The target was an SCP domain-containing protein from Actinomycetota.

Target sequence: MHRRIALLAALTVLAGPATGSARPQGAVSPSGSVQAALVQQMNALRAARGLSRLRLSPALNAAAAAHSTQMARMGYFSHNSANGQSFSQRVASYYPPRGYRSWTVGENLVYGSPDLGAARALRLWLSSPPHRANLLNPHWHELGLSAVHATSAPGVYGGSPATIVTADFGARSR

Starting minibinder sequence: MATTSNFIFRLETDEDGDERYVAADTFTERFDDDGDLVSSREAVVTEEFTDEDEFLALLEERL

Backbone model:
Amino acid sequence: MHRRIALLAALTVLAGPATGSARPQGAVSPSGSVQAALVQQMNALRAARGLSRLRLSPALNAAAAAHSTQMARMGYFSHNSANGQSFSQRVASYYPPRGYRSWTVGENLVYGSPDLGAARALRLWLSSPPHRANLLNPHWHELGLSAVHATSAPGVYGGSPATIVTADFGARSR
Amino acid sequence: MATTSNFIFRLETDEDGDERYVAADTFTERFDDDGDLVSSREAVVTEEFTDEDEFLALLEERL
Repeated sequence: MHRRIALLAALTVLAGPATGSARPQGAVSPSGSVQAALVQQMNALRAARGLSRLRLSPALNAAAAAHSTQMARMGYFSHNSANGQSFSQRVASYYPPRGYRSWTVGENLVYGSPDLGAARALRLWLSSPPHRANLLNPHWHELGLSAVHATSAPGVYGGSPATIVTADFGARSR
Repeated sequence: MATTSNFIFRLETDEDGDERYVAADTFTERFDDDGDLVSSREAVVTEEFTDEDEFLALLEERL
């Protein structure tokens, strides 16, 4: 019951300063070095297994960036958006199925606190059979990936620093 | 501490333009500060639907 009392006290402390919050939310910024390293390491892993390299997709990068940023800012960790948009609806708005006979998408998510590097993110995914299956699926053609760092992420992150990563996989065939 | 999650979603469209939702699979793992696995959840739908909301509702029920 101590958790409930502490949460209520924390939630009410600085509610509603008119302008200029007395305690601003933490900054959320791209971790381009984590993104680049993780893409490179994923494609190196795939090549070592005789799998095709995944091409970066501007559309899937945009879908991943929107999702990583929203999770960090709104304090949740889920494939579906907090506003009720499903994973498939979000990805389809960037990477549409129209004009294709088959449209398959996948997503790997990970976060770490206070931080998370590319090698550690990859290691966590590889140690998990379903995440490893996504990484090594020969059906994928394209990848989008976004890592963001929040200095103080709300909600499920407890106000802690966090690095949050979205990898979106795609395959579309006519 | 770290949490991972994955999701696969597959949509097929036939010659007549009719859509079928044919696979969804989601899996989440949570790790403690020592890197040890502390929980996991999986939900899978392989039943086919023509309505995306019904397909996703079954997935959510299985989480």

All structures and outcomes described here were computed predictions, and none was measured in the laboratory.

## Trial 1: F7L, L11D and F31V

Together, F7L, L11D and F31V likely disfavored complex formation. In the binder's first strand, F7 had rested against target H79 and F87, and L11 against target P97 and W103; in its second strand, F31 had met target L124. The variant could not be placed reliably. Reduced hydrophobic contact was a plausible cause, but the three effects could not be separated here.

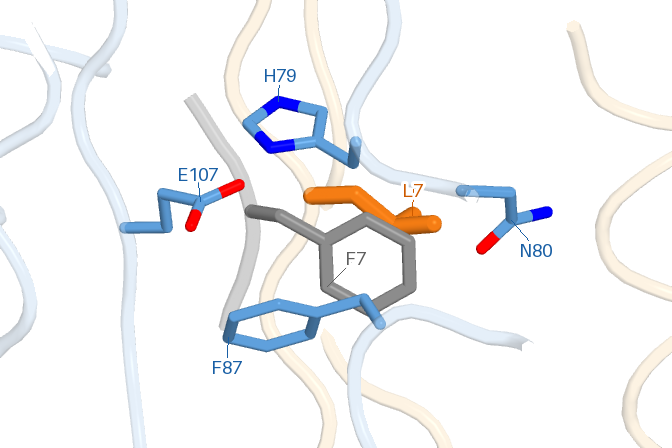
F7L overlaid on the earlier pose, with the old side chain gray, the new one orange, and target H79, N80, F87 and E107 blue. Each close-up shows one of several predicted models, with close polar atoms joined by dashes; the text counts only contacts that most of the models share.

## Trial 2: T3S, T4V and T13P

Versus the running best, still the starting design, the T3S, T4V and T13P variant was probably the weaker binder. All three sites lay in the first strand, where T3 had contacted target F77 and Y111, T4 had met target V110, W125 and H131, and T13 had paired with the backbone of target R101. No dependable pose emerged. Proline lacks an amide hydrogen and may have disturbed strand pairing, although it was not tested alone.

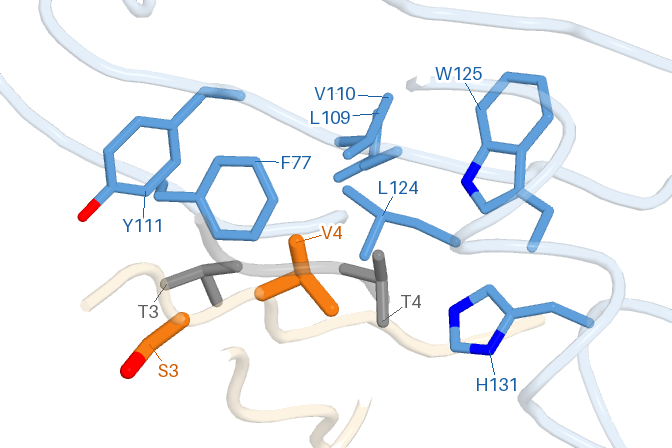
T4V and T3S overlaid on the earlier pose, with target F77, V110, Y111, W125 and H131.

## Trial 3: I8E

With I8E, the binder's predicted affinity slipped. First-strand I8 had lain against target N134, and the variant's binding mode was uncertain. Glutamate adds a charge and favors strands less than isoleucine does, and either property might have contributed.

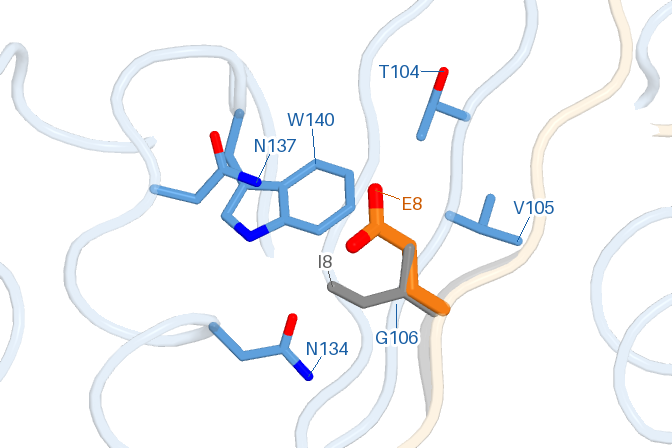
I8E with target T104, N134, N137 and W140.

## Trial 4: L56R

Modelled engagement of the target by the L56R variant waned. L56, in the binder's helix, had only grazed target S86 and S88, and the variant had no reliable placement. Such marginal contacts did not explain the loss.

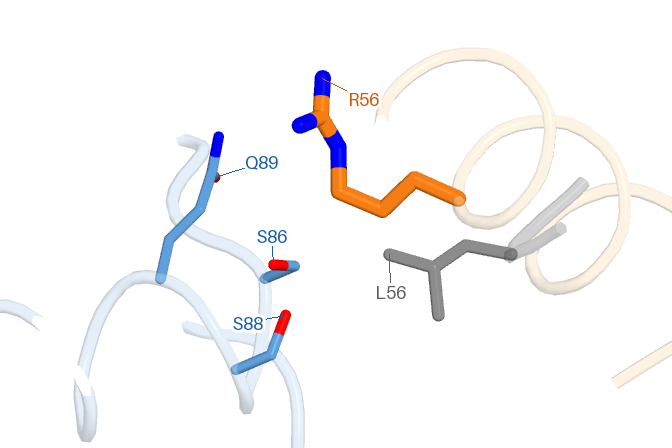
L56R with target S86, S88 and Q89.

## Trial 5: M1E

The M1E substitution was predicted to destabilize binding. Binder M1 had leaned on target Y111 and formed a backbone hydrogen bond with target S113. The new contacts were unresolved, but a carboxylate would be expected to suit an aromatic face less well than methionine.

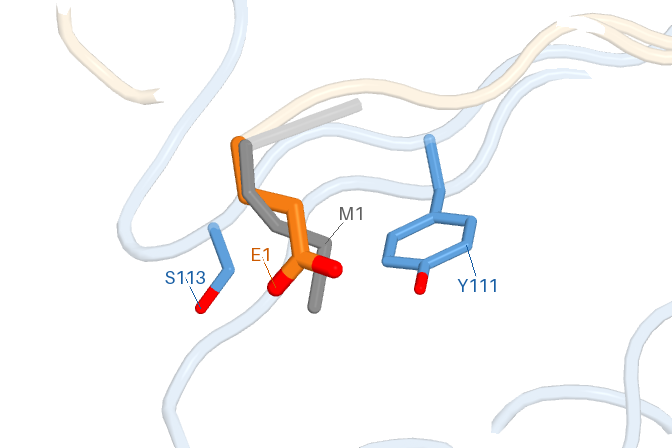
Binder M1E with target Y111 and S113.

## Trial 6: F7L

On its own, F7L likely disfavored complex formation. F7 had contacted target H79 and F87 while its backbone paired with target E107. The variant gave no trustworthy pose, suggesting that a smaller aliphatic group could not replace the ring among these aromatic neighbors.

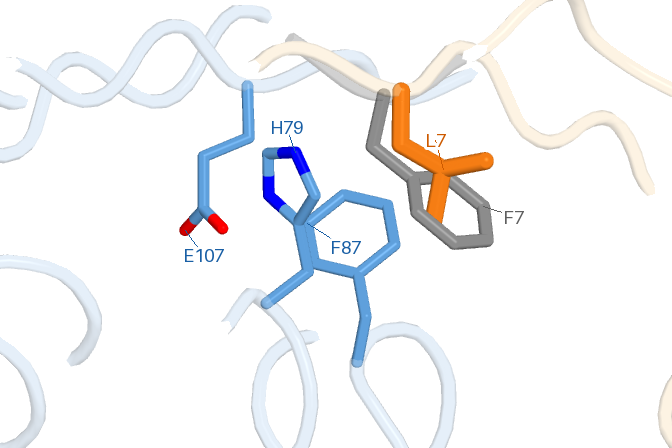
F7L with target H79, F87 and E107.

## Trial 7: F9W, E15K and E52H

The variant carrying F9W, E15K and E52H was probably a weaker binder than the running best. First-strand F9 had nestled against target F87, S88 and W103, loop residue E15 had brushed target R101, and helical E52 had hydrogen-bonded to target S88. The new complex was poorly defined. Crowding, charge repulsion and a lost hydrogen bond were all possible, and none could be singled out.

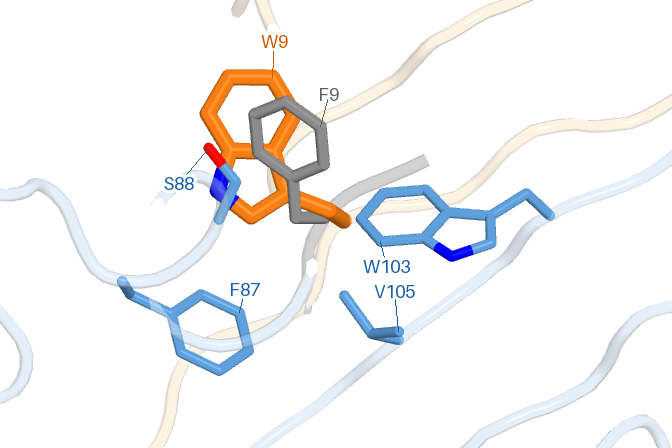
F9W with target F87, S88, W103 and V105.

## Trial 8: S5D

When S5D was made, computed affinity fell. First-strand S5 had sat among target F77, H79 and L109, hydrogen-bonding to H79 and, through its backbone, to target L109 and H131. The variant could not be positioned with confidence, perhaps because this snug site had no room for a larger, charged group.

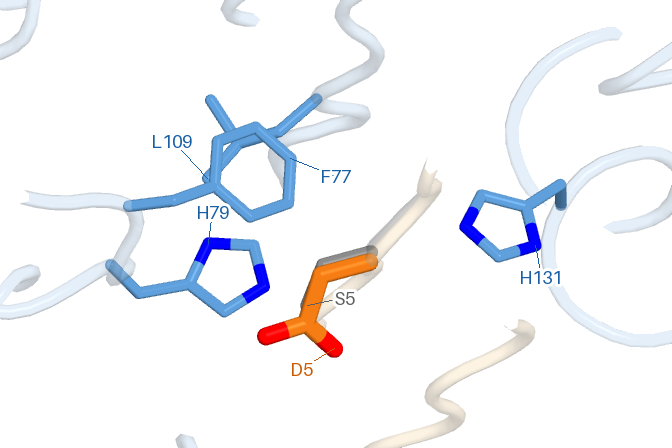
S5D with target F77, H79, L109 and H131.

## Trial 9: F7W

Predicted engagement of the target weakened with F7W. No clear arrangement replaced the packing of F7 against target H79 and F87. Since leucine had also fared worse, the site appeared to prefer an aromatic ring of phenylalanine's size. The starting design remained the running best.

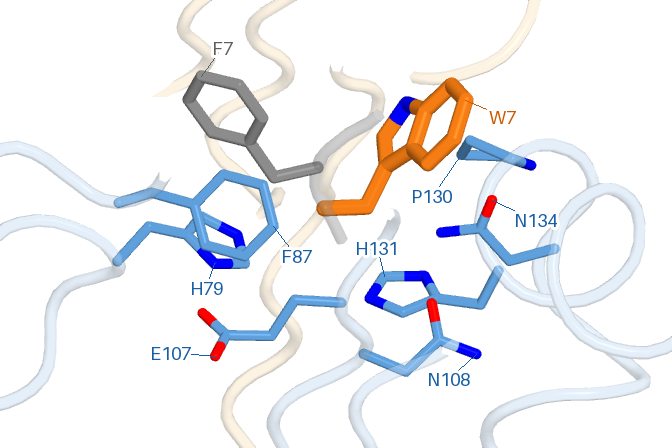
F7W with target H79, F87, E107 and H131.

## Trial 10: A2F, N6M and R10H

The combination of A2F, N6M and R10H was predicted to stabilize binding greatly, and all three first-strand substitutions were carried forward. Whereas A2 had scarcely reached target Y111, G112 and L124, F2 packed against target R120 and L124. M6 kept the contacts of N6, lying against target P130 and H131 with backbone hydrogen bonds to target H79 and H131. H10 retained contact with target T104 and added a hydrogen bond to target S102. Extra nonpolar contact and the new bond may both have helped, but no substitution could be credited individually.

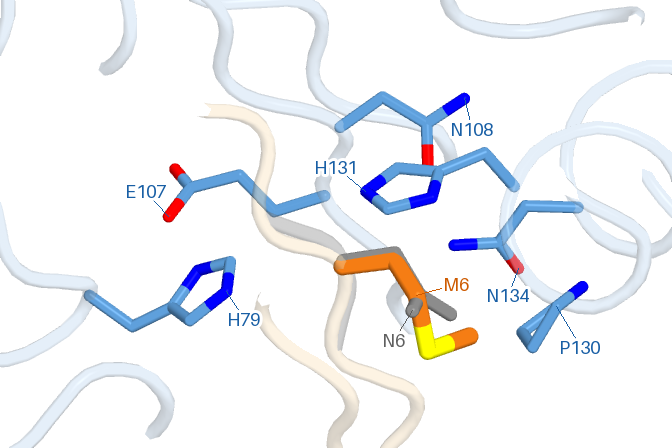
N6M with target H79, P130, H131 and N134.

## Trial 11: T26I

Against the new running best, the T26I variant was probably a much weaker binder. Second-strand T26 had only skimmed target H79, whereas I26 packed against it. Target H131 also gained a hydrogen bond from binder T4 and contact with binder F27. These additions did not explain the decline, and showed that more contacts need not mean a better design.

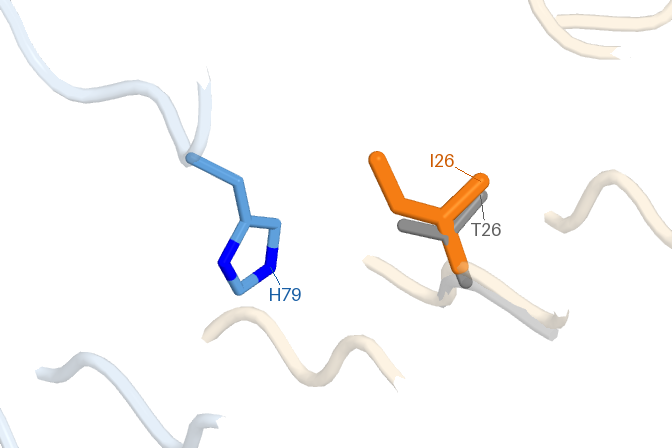
T26I with target H79.

## Trial 12: M6F

M6F likely disfavored complex formation to a large degree. F6 preserved the packing against target P130 and H131 and the backbone bonds to target H79 and H131, while binder F27 gained contact with H131. The contacts offered no explanation, though a rigid ring may have fitted less comfortably than methionine.

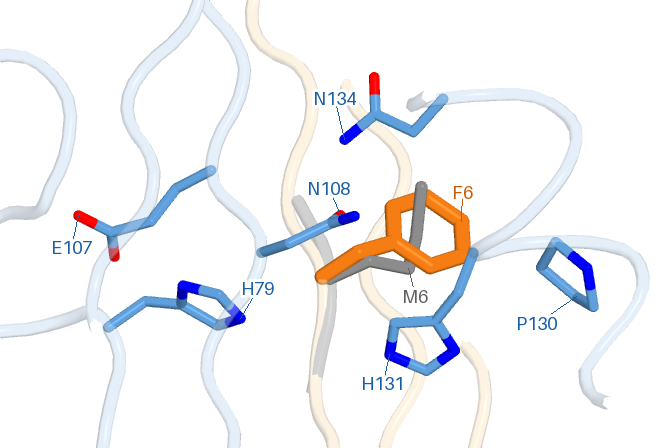
M6F with target H79, P130, H131 and N134.

## Trial 13: D25H

With D25H, predicted affinity climbed sharply, and the substitution was retained. Second-strand D25 had made no steady contact with the target, whereas H25 lay against target P130. Aromatic rings often pack favorably against proline, which may account for the gain. Binder I8 also shifted its packing from target N134 to T104.

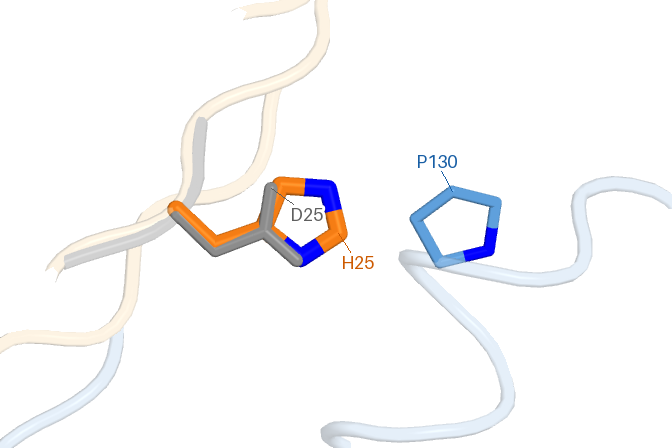
D25H with target P130.

## Trial 14: G17S

Modelled engagement by the G17S variant dropped steeply. G17, in the second strand, had no persistent target contact, and the variant lacked a credible pose. The interface gave no reason for this, but glycine may have permitted a backbone shape that the binder needed.

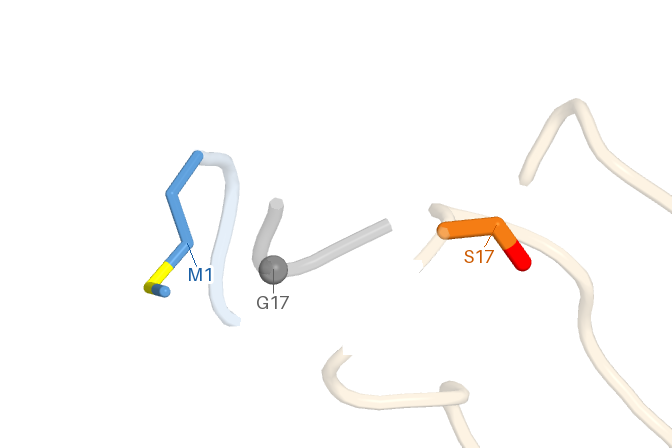
G17S overlaid on the earlier pose, with target M1.

## Trial 15: E52R

E52R was predicted to be strongly destabilizing for binding. E52 had linked the binder's helix to target S88 by a hydrogen bond, and the variant's placement was uncertain. Arginine's side chain cannot accept such a bond and reverses the charge, so the site may have favored a carboxylate.

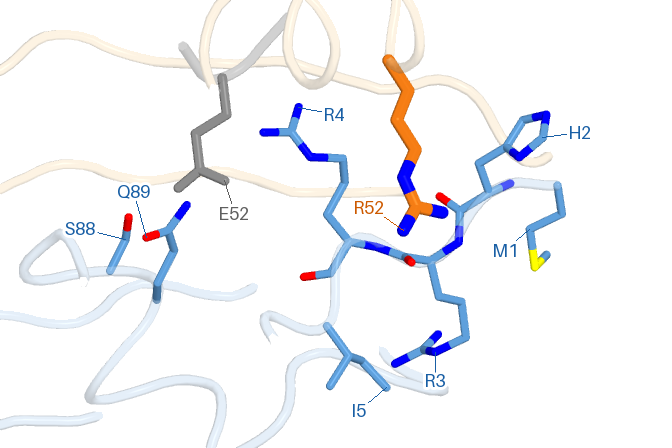
E52R overlaid on the earlier pose, with target M1 to I5, S88 and Q89.

## Trial 16: M6R

M6R likely disfavored complex formation severely. M6 had rested on target P130 and H131, and no reliable complex was obtained with arginine. Taken with M6F, this suggested that the site accepted a flexible, neutral side chain more readily than a bulky or positively charged one.

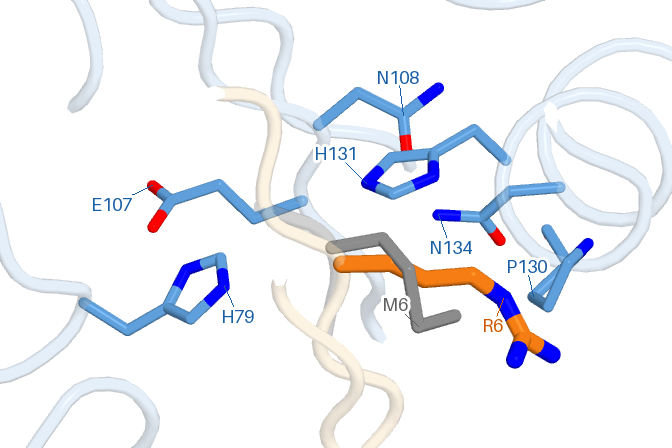
M6R with target H79, P130, H131 and N134.

## Trial 17: G17Q

Compared with the running best, the G17Q variant was probably the weaker binder. Neither residue made lasting contact with the target. The loss was smaller than with serine, but was again consistent with a backbone preference for glycine.

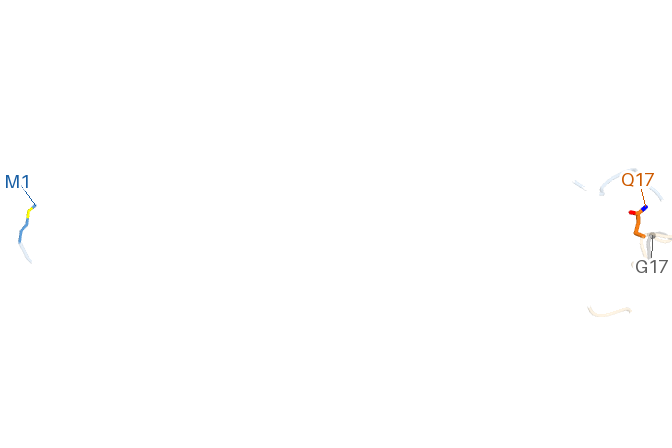
G17Q with target M1.

## Trial 18: Y21F

Expected affinity declined with Y21F. This second-strand position had no stable target contact before or after, so the interface did not explain the cost of removing the hydroxyl.

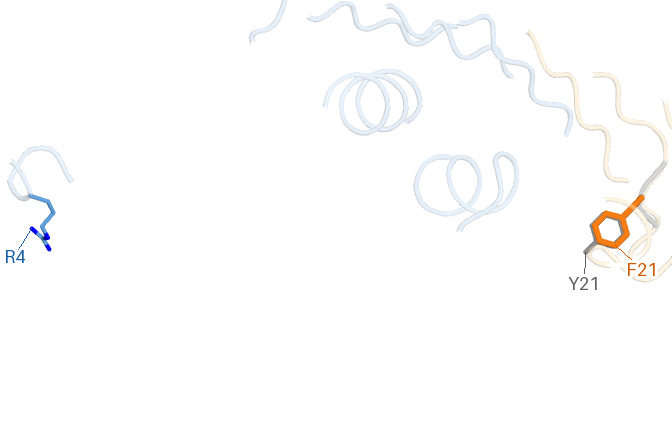
Y21F with target R4.

## Trial 19: A23S

Predicted engagement of the target intensified with A23S, which was kept. Neither side chain at this second-strand site touched the target consistently. Any benefit was presumably indirect, perhaps through the conformation of the strand.

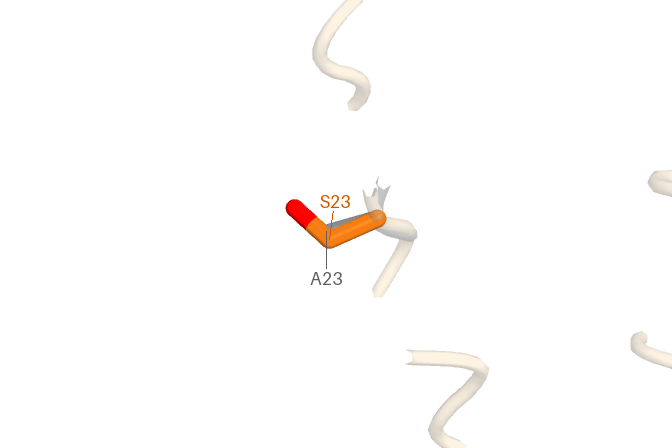
A23S, with no target residue near enough to be drawn.

## The final design and the target's preferences

The best design overall carried A2F, N6M, R10H, A23S and D25H, and was predicted to bind far better than the starting design, with a confidently modelled interface.

Final sequence: MFTTSMFIFHLETDEDGDERYVSAHTFTERFDDDGDLVSSREAVVTEEFTDEDEFLALLEERL

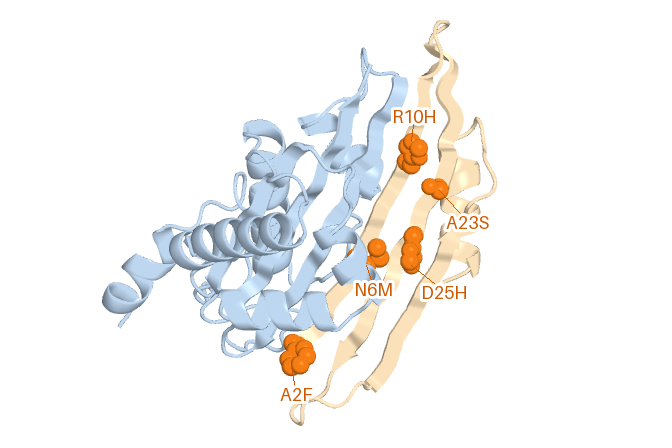
The final complex, with the target pale blue, the binder pale orange and the side chains that differ from the start as orange spheres.

The predictions favored a binder whose first strand paired with the target's backbone, joining binder positions 1, 3, 5, 7, 9, 11 and 13 to target S113, Y111, L109, E107, V105, W103 and R101, respectively. Along this strand, single substitutions supported nonpolar residues at 1 and 8, a small neutral hydrogen-bonding residue at 5, methionine over phenylalanine or arginine at 6, and phenylalanine at 7, beside target H79 and F87. Support for aromatic F2 and F9, aliphatic L11, hydrogen-bonding H10 and threonines at 3, 4 and 13 came only from combined changes.

Elsewhere, the predictions favored histidine at binder position 25, which joined F27 against target P130, and glutamate at 52 for its bond to target S88. Binder E29 bonded to target S128 but was never varied. G17, Y21 and S23 were preferred despite making no steady target contact. The changes to avoid, on this computed evidence, were new charges at binder positions 1, 5, 6, 8 and 56, charge reversal at 52, a ring at 6, leucine or tryptophan at 7, and isoleucine at 26.